User: The target is the OmpA-like domain of motility protein B from Escherichia coli O157:H7.

Target: LRIQIIDSQNRPMFRTGSADVEPYMRDILRAIAPVLNGIPNRISLSGHTDDFPYASGEKGYSNWELSADRANASRRELMVGGLDSGKVLRVVGMAATMRLSDRGPDDAVNRRISLLVLNKQ

Starting nanobody, numbered sequentially: EVQLVESGGGVVQPGGSLRLSCAASGFTFSDYVMYWYRQAAGIERELIAAIRASGGTWYVDSVKGRFTISRDNSENTMYLQMNSLRAEDTGLYYCARLDIYRPGGEYIIFSLSWGQGTLVTVSS

Predicted starting complex, target first:
Amino acid sequence: LRIQIIDSQNRPMFRTGSADVEPYMRDILRAIAPVLNGIPNRISLSGHTDDFPYASGEKGYSNWELSADRANASRRELMVGGLDSGKVLRVVGMAATMRLSDRGPDDAVNRRISLLVLNKQ
Amino acid sequence: EVQLVESGGGVVQPGGSLRLSCAASGFTFSDYVMYWYRQAAGIERELIAAIRASGGTWYVDSVKGRFTISRDNSENTMYLQMNSLRAEDTGLYYCARLDIYRPGGEYIIFSLSWGQGTLVTVSS
Repeated sequence: LRIQIIDSQNRPMFRTGSADVEPYMRDILRAIAPVLNGIPNRISLSGHTDDFPYASGEKGYSNWELSADRANASRRELMVGGLDSGKVLRVVGMAATMRLSDRGPDDAVNRRISLLVLNKQ
Repeated sequence: EVQLVESGGGVVQPGGSLRLSCAASGFTFSDYVMYWYRQAAGIERELIAAIRASGGTWYVDSVKGRFTISRDNSENTMYLQMNSLRAEDTGLYYCARLDIYRPGGEYIIFSLSWGQGTLVTVSS
């Protein structure tokens, strides 16, 4: 089971070039946390970017780093929303490698957070 | 179209009680997790309570033991009973629903639907 969090209006979930979570996205993540606590499964949390090259002035910081940092920022917001401490198994940055197939590689909807609900242990 | 309408706000003294209502239409209310948020002036909106379709509840620590969320699926209405109110409970109270689209076995969460808010003022 996969849960994708995207802006229905192509609104950014994060400030440009940043892992800072926009208030709108914080509202959503905090709403999801109690729902996840209600199931026994653990989750894998993945960040995704579009294929637009990262234009920050910092050396060595790419869409790989950005997507991983955004996933971890999202994990922190889930924790603020009350997510149980053992719920997240892993946090993954995927860069632009997993674009949504019916959209162009630069489409803003590829900038998303994916939650994979894992099999029970 | 999803519509959420809050009511029941007002002015109350510290220690008092209020009961908020959220009337829902435009969707199958009994299938959704429903939420209460609040927002004080100059502060980011805060999730304070949630109720699952199955009836399970969640509360933020600051309201635990004082607030009770409930739902009446036959009336498409969610409630928030607020007891032992404090000055810091003052703010706009919103009901909310996650907007979900389910193509091909995935869940896509793309927004929250909000009501207009109902104002709660706790002052002497």

Advisor: Every structure and binding change here comes from a model's prediction of the interface, not from measurement.

User: What do G105F, Y107L and I109V do together in the binder's CDR3?

Advisor: They are predicted to be neutral, so the start remains the current lead. L107 and V109 settle against target Q4 and I6 respectively, firming up glancing contacts to no evident benefit. Position 105 has no lasting contact either way.

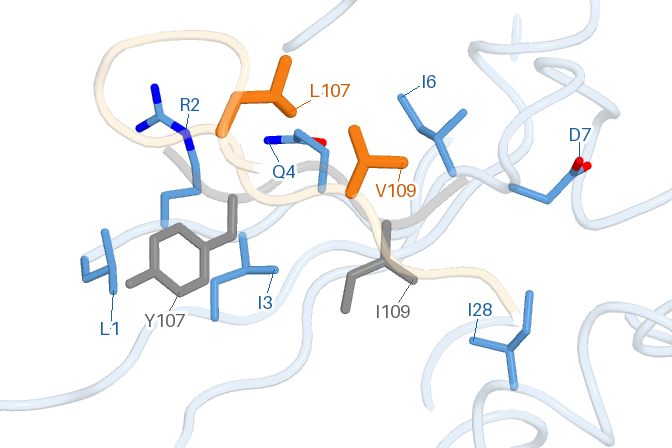
Y107L and I109V near target Q4 and I6, with old side chains gray, new ones orange and target residues blue. These views use one predicted model apiece and draw its polar contacts as dashes; the text counts only contacts that most of the models share.

User: What about F110Y in the same loop?

Advisor: This design is predicted to bind worse and is dropped. Where F110 only grazes the target, Y110 rests on target I6 and makes a backbone hydrogen bond to S8. But the binder shifts, and its Y35 and Y37 lose hydrogen bonds to the target backbone at A31 and D27, which may outweigh the new contacts.

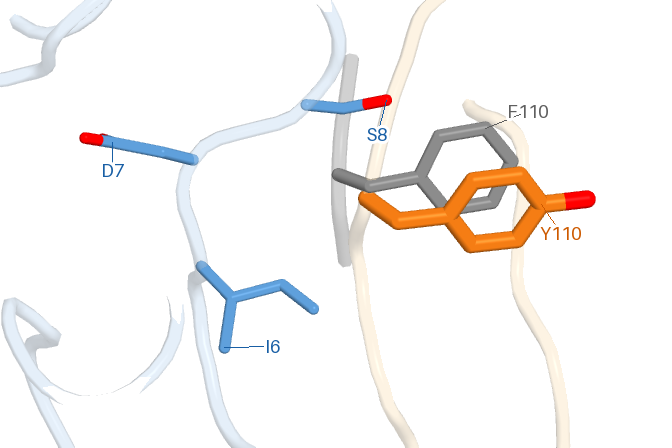
F110Y beside target I6, D7 and S8.

User: And P103R, earlier in CDR3?

Advisor: It is a predicted gain and becomes the current lead. The proline has no stable partner, whereas the arginine forms a salt bridge with target D102, although it also approaches the target's own positively charged R103.

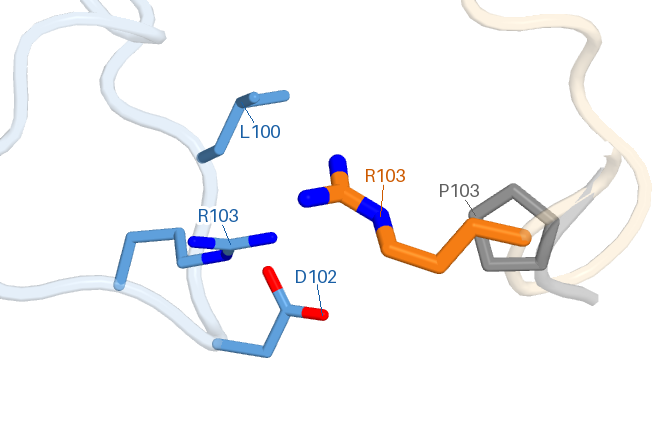
Binder P103R near target L100, D102 and R103.

User: What if that position changes again, with R103S?

Advisor: Predicted binding hardly moves, and the lead keeps arginine. Serine gives up the salt bridge to target D102, so the earlier gain may owe more to removing proline's backbone constraint than to adding a charge.

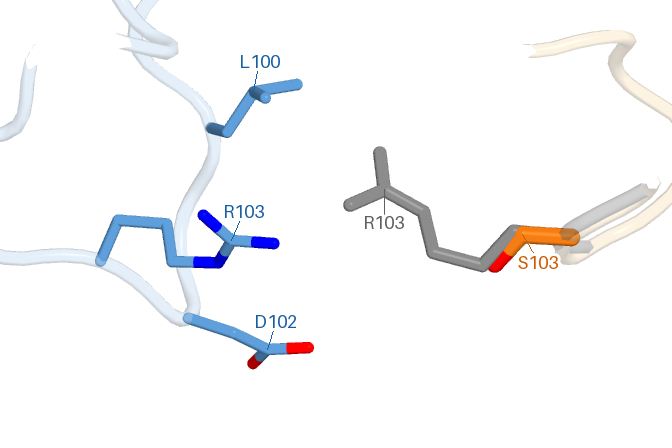
Binder R103S near target L100, D102 and R103.

User: How do F110Y, S111G and L112I fare at the end of CDR3?

Advisor: The calculation favors them, and all three enter the current lead. Y110 keeps the contact with target I6 and moves its backbone hydrogen bond from target Y24 to S8. G111 loses serine's hydrogen bond to Y24, while I112 lies against target Y24 and I28 instead of D27 and I28. Since F110Y alone is disfavored in the starting design, glycine's flexibility may help accommodate it, but that is an inference.

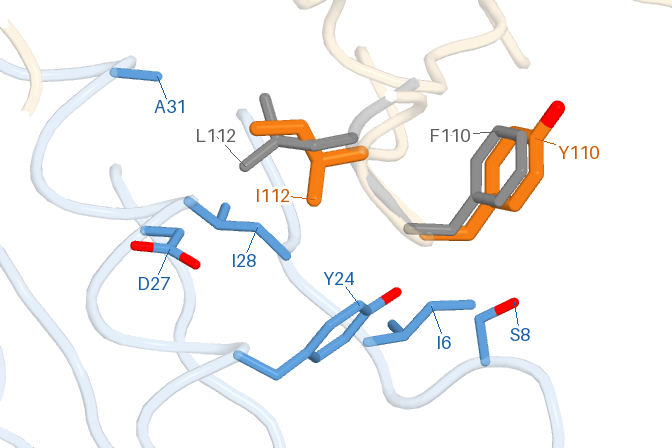
L112I and F110Y with target I6, S8, Y24 and I28.

User: What happens on reverting just one, I112L?

Advisor: The swap is predicted to be neutral, and I112 stays. Leucine trades target Y24 for D27 while still touching I28. Either side chain seems to serve on this helix, suggesting that the preceding gain does not depend on isoleucine.

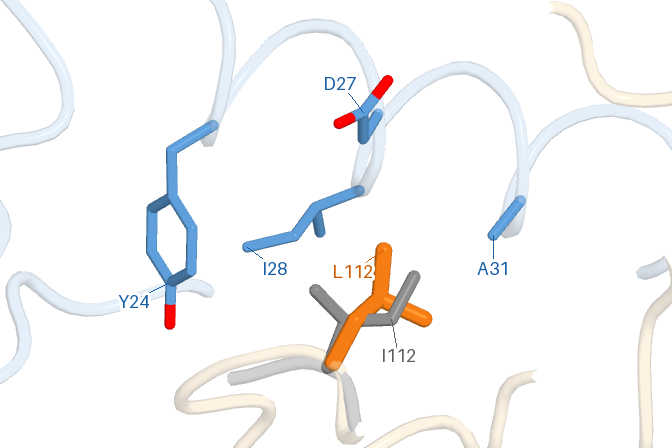
I112L beside target Y24, D27 and I28.

User: What does E106Y do in CDR3?

Advisor: It leaves predicted binding about level, so E106 remains. Glutamate makes a salt bridge with target R2 and a hydrogen bond to Q4. Tyrosine instead leans on target R2, Q4 and L100 and hydrogen bonds to D102, plausibly an even exchange.

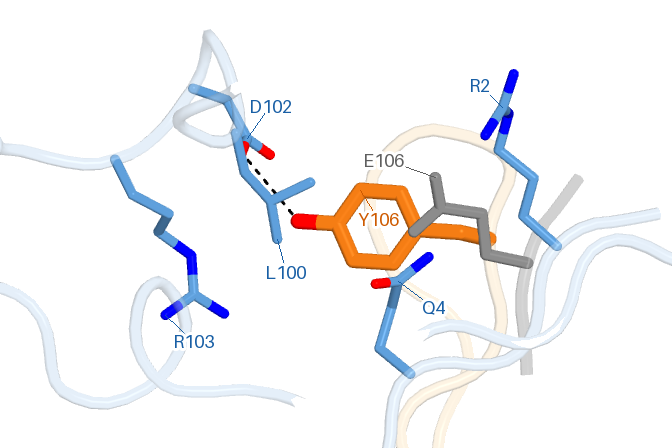
E106Y among target R2, Q4, L100 and D102.

User: How about R52V in CDR2, with R102I and I109N in CDR3?

Advisor: This is a large predicted loss, and the lead is unchanged. The model can no longer place the binder reliably. In the lead, binder R52 hydrogen bonds to the backbone of target P34, and binder R102 has no regular partner. I109 nestles among target I3, I5 and I32 while its backbone pairs with Q4 and I6. A polar asparagine in that hydrophobic patch is a likely culprit, though the swaps are not separated.

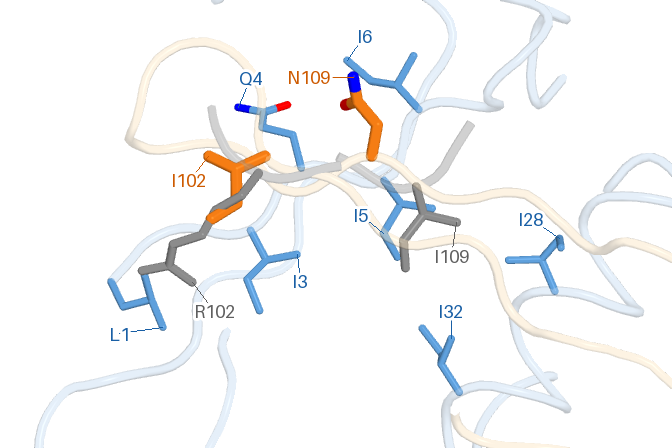
I109N and R102I, with target I3, I5, I28 and I32.

User: And E106V, Y107W and I109Y together?

Advisor: They are predicted to weaken binding, and none is kept. V106 loses the salt bridge to target R2 and the hydrogen bond to Q4. W107 and Y109 preserve the backbone pairing along the target strand, but binder I108 loses touch with target Q4, and I112 with Y24. Because E106Y tolerates losing that salt bridge, the bulkier rings or the small valine may matter more than charge.

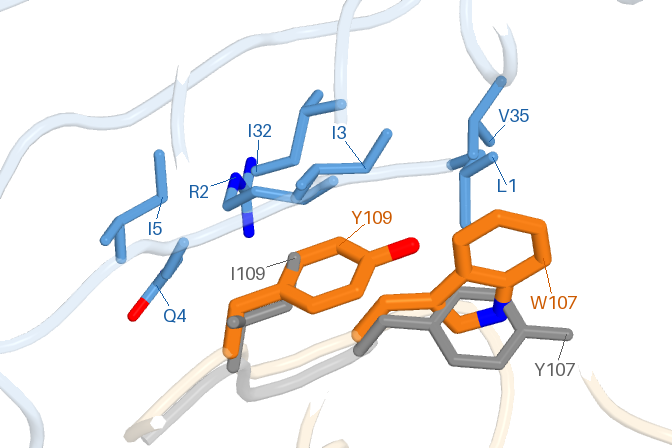
I109Y and Y107W along target L1, I3, I5 and I32.

User: What about two methionines in CDR3, G105M and I112M?

Advisor: The calculation shows no real preference, so the lead stands. M105 adds a backbone hydrogen bond with target R2, where glycine merely brushes L1. M112 keeps target I28 and exchanges Y24 for D27. Elsewhere, binder V33 loses target V35, so gains and losses may cancel.

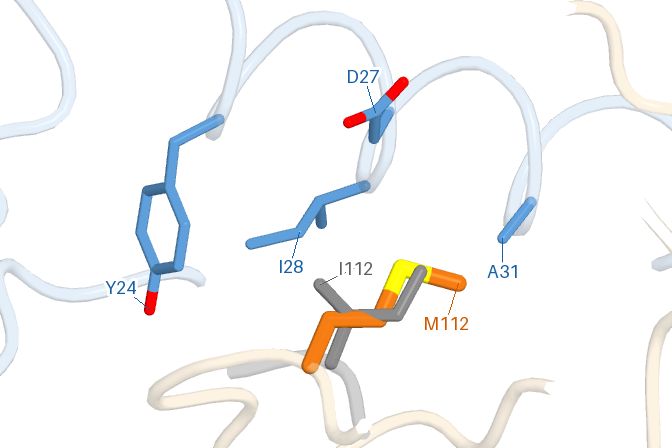
I112M beside target Y24, D27 and I28.

User: What does R52T do alone?

Advisor: It is predicted to be neutral and is not carried forward. Threonine loses the hydrogen bond to the backbone of target P34 and replaces it with nothing steady. That bond looks dispensable, so its loss probably does not explain the result for the R52V design.

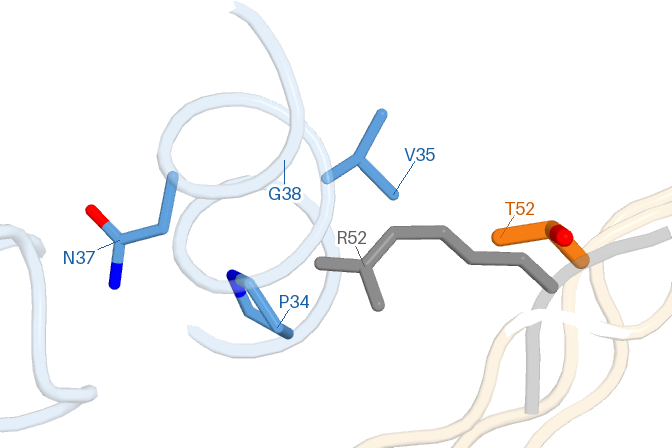
R52T near target P34, V35, N37 and G38.

User: How does G105E pair with I109Y?

Advisor: The design is predicted to bind far worse and is set aside. E105 only skims target L1 and R2. Y109 retains its backbone bonds but loses target I5, while binder Y110 and I112 lose target I6 and Y24 respectively. Both designs containing I109Y are disfavored, hinting that the ring fits this patch poorly, though neither tests it alone.

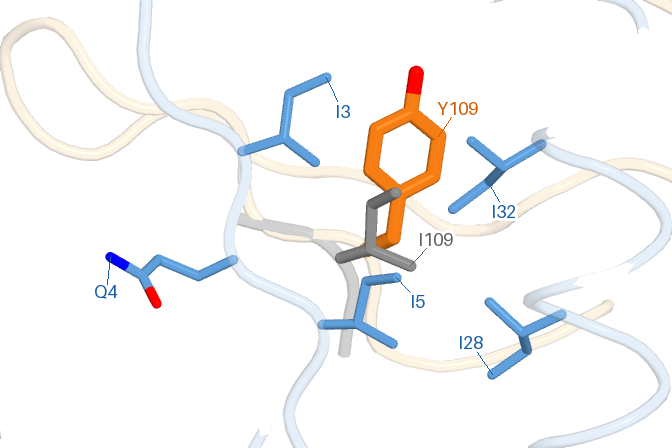
I109Y among target I3, I5, I28 and I32.

User: What about W58M in CDR2 with Y110W in CDR3?

Advisor: The pair is predicted to be deleterious, leaving the lead as it is. M58 still meets target P34. W110 holds target I6 but gives up the contact and backbone hydrogen bond with S8, and binder E106 loses its salt bridge to target R2. The larger ring may suit this target loop less well, but W58M could also contribute.

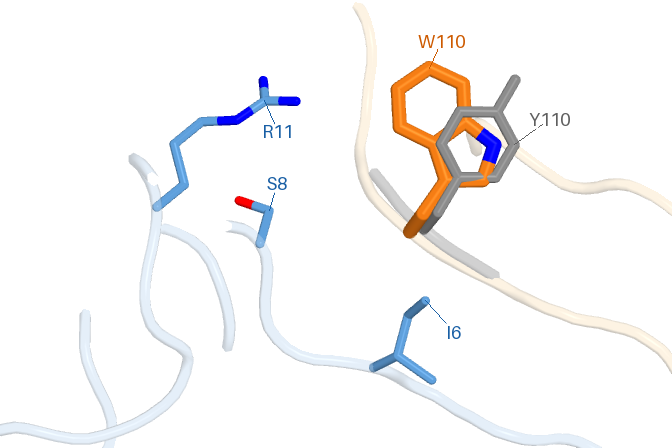
Y110W beside target I6, S8 and R11.

User: And I108Y with I112Q in CDR3?

Advisor: They are predicted to strengthen binding slightly, making this the current lead. Where I108 touches target Q4 and I6, tyrosine spans target Q4, L100 and V109. Q112 keeps target I28 but releases Y24, which now hydrogen bonds to the backbone of binder G111. Tyrosine's longer reach may help, though neither swap can take sole credit.

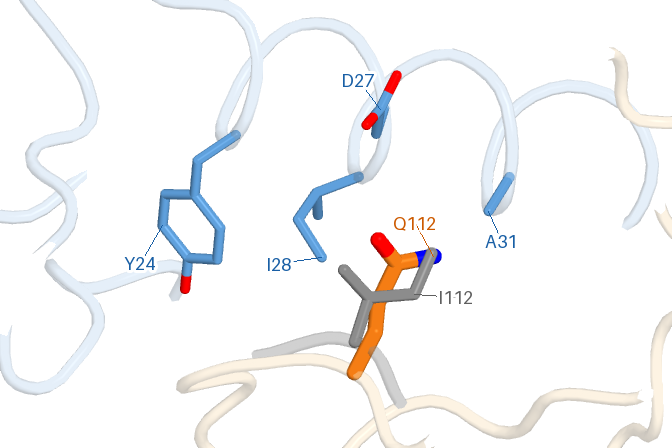
I112Q beside target Y24, D27, I28 and A31.

User: What do V33F in CDR1 and L98Y in CDR3 do?

Advisor: The calculation strongly disfavors them, and neither is adopted. In the lead, V33 sits against target V35, and L98 lightly touches target I28, A31 and I32. Aromatic rings may crowd this helix face, but the new placement is too uncertain for its contacts to explain the loss.

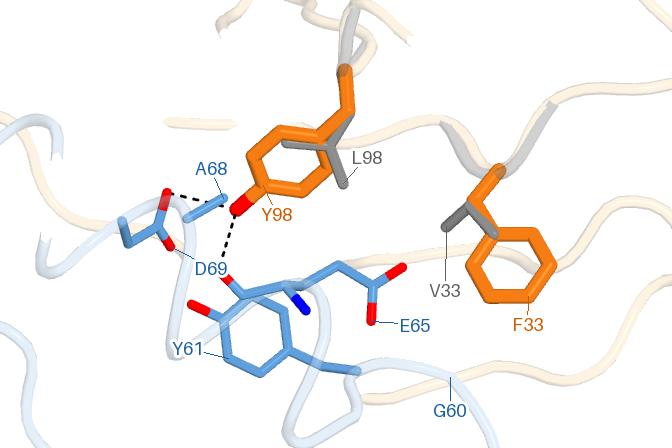
L98Y and V33F, with the old binder overlaid on the new pose near target G60, Y61, E65, A68 and D69.

User: Which design comes out best overall?

Advisor: The one carrying P103R, I108Y, F110Y, S111G and L112Q. It is predicted to bind far better than the start, with a confidently modelled interface.

Sequence: EVQLVESGGGVVQPGGSLRLSCAASGFTFSDYVMYWYRQAAGIERELIAAIRASGGTWYVDSVKGRFTISRDNSENTMYLQMNSLRAEDTGLYYCARLDIYRRGGEYYIYGQSWGQGTLVTVSS

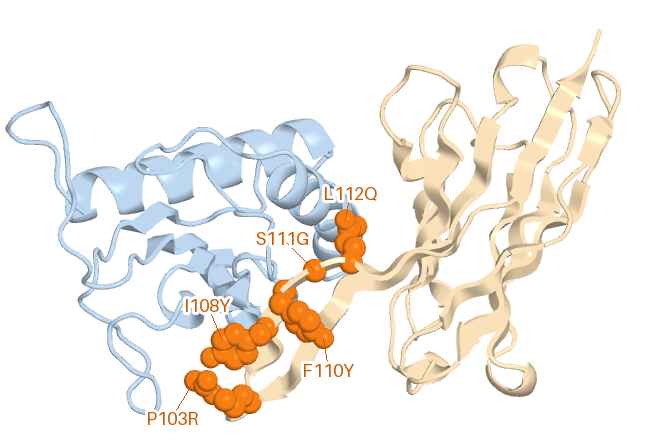
The final complex, with the target pale blue, the binder pale orange and side chains that differ from the start as orange spheres.

User: What does this target want from a binder?

Advisor: The predictions favor a CDR3 whose Y107 and I109 pair backbone to backbone with target R2, Q4 and I6. Position 109 appears to need a branched hydrophobic side chain, with isoleucine covering target I3, I5 and I28. Around it, the favored combination is Y108 reaching target L100 and V109, Y110 on target I6, and glycine at 111.

Other binder positions are more forgiving. Arginine or serine serves at 103, glutamate or tyrosine at 106, and several medium-sized side chains at 112, all touching target I28. Outside CDR3, binder V33, Y35 and W58 meet target V35, A31 and P34, and framework E44 forms a salt bridge with target R26.

The predictions argue against proline at binder position 103, and against F110Y alone in the starting loop. They also disfavor designs with asparagine or tyrosine at 109, W58M with Y110W, or aromatic rings at both 33 and 98, though those cautions rest on combined swaps.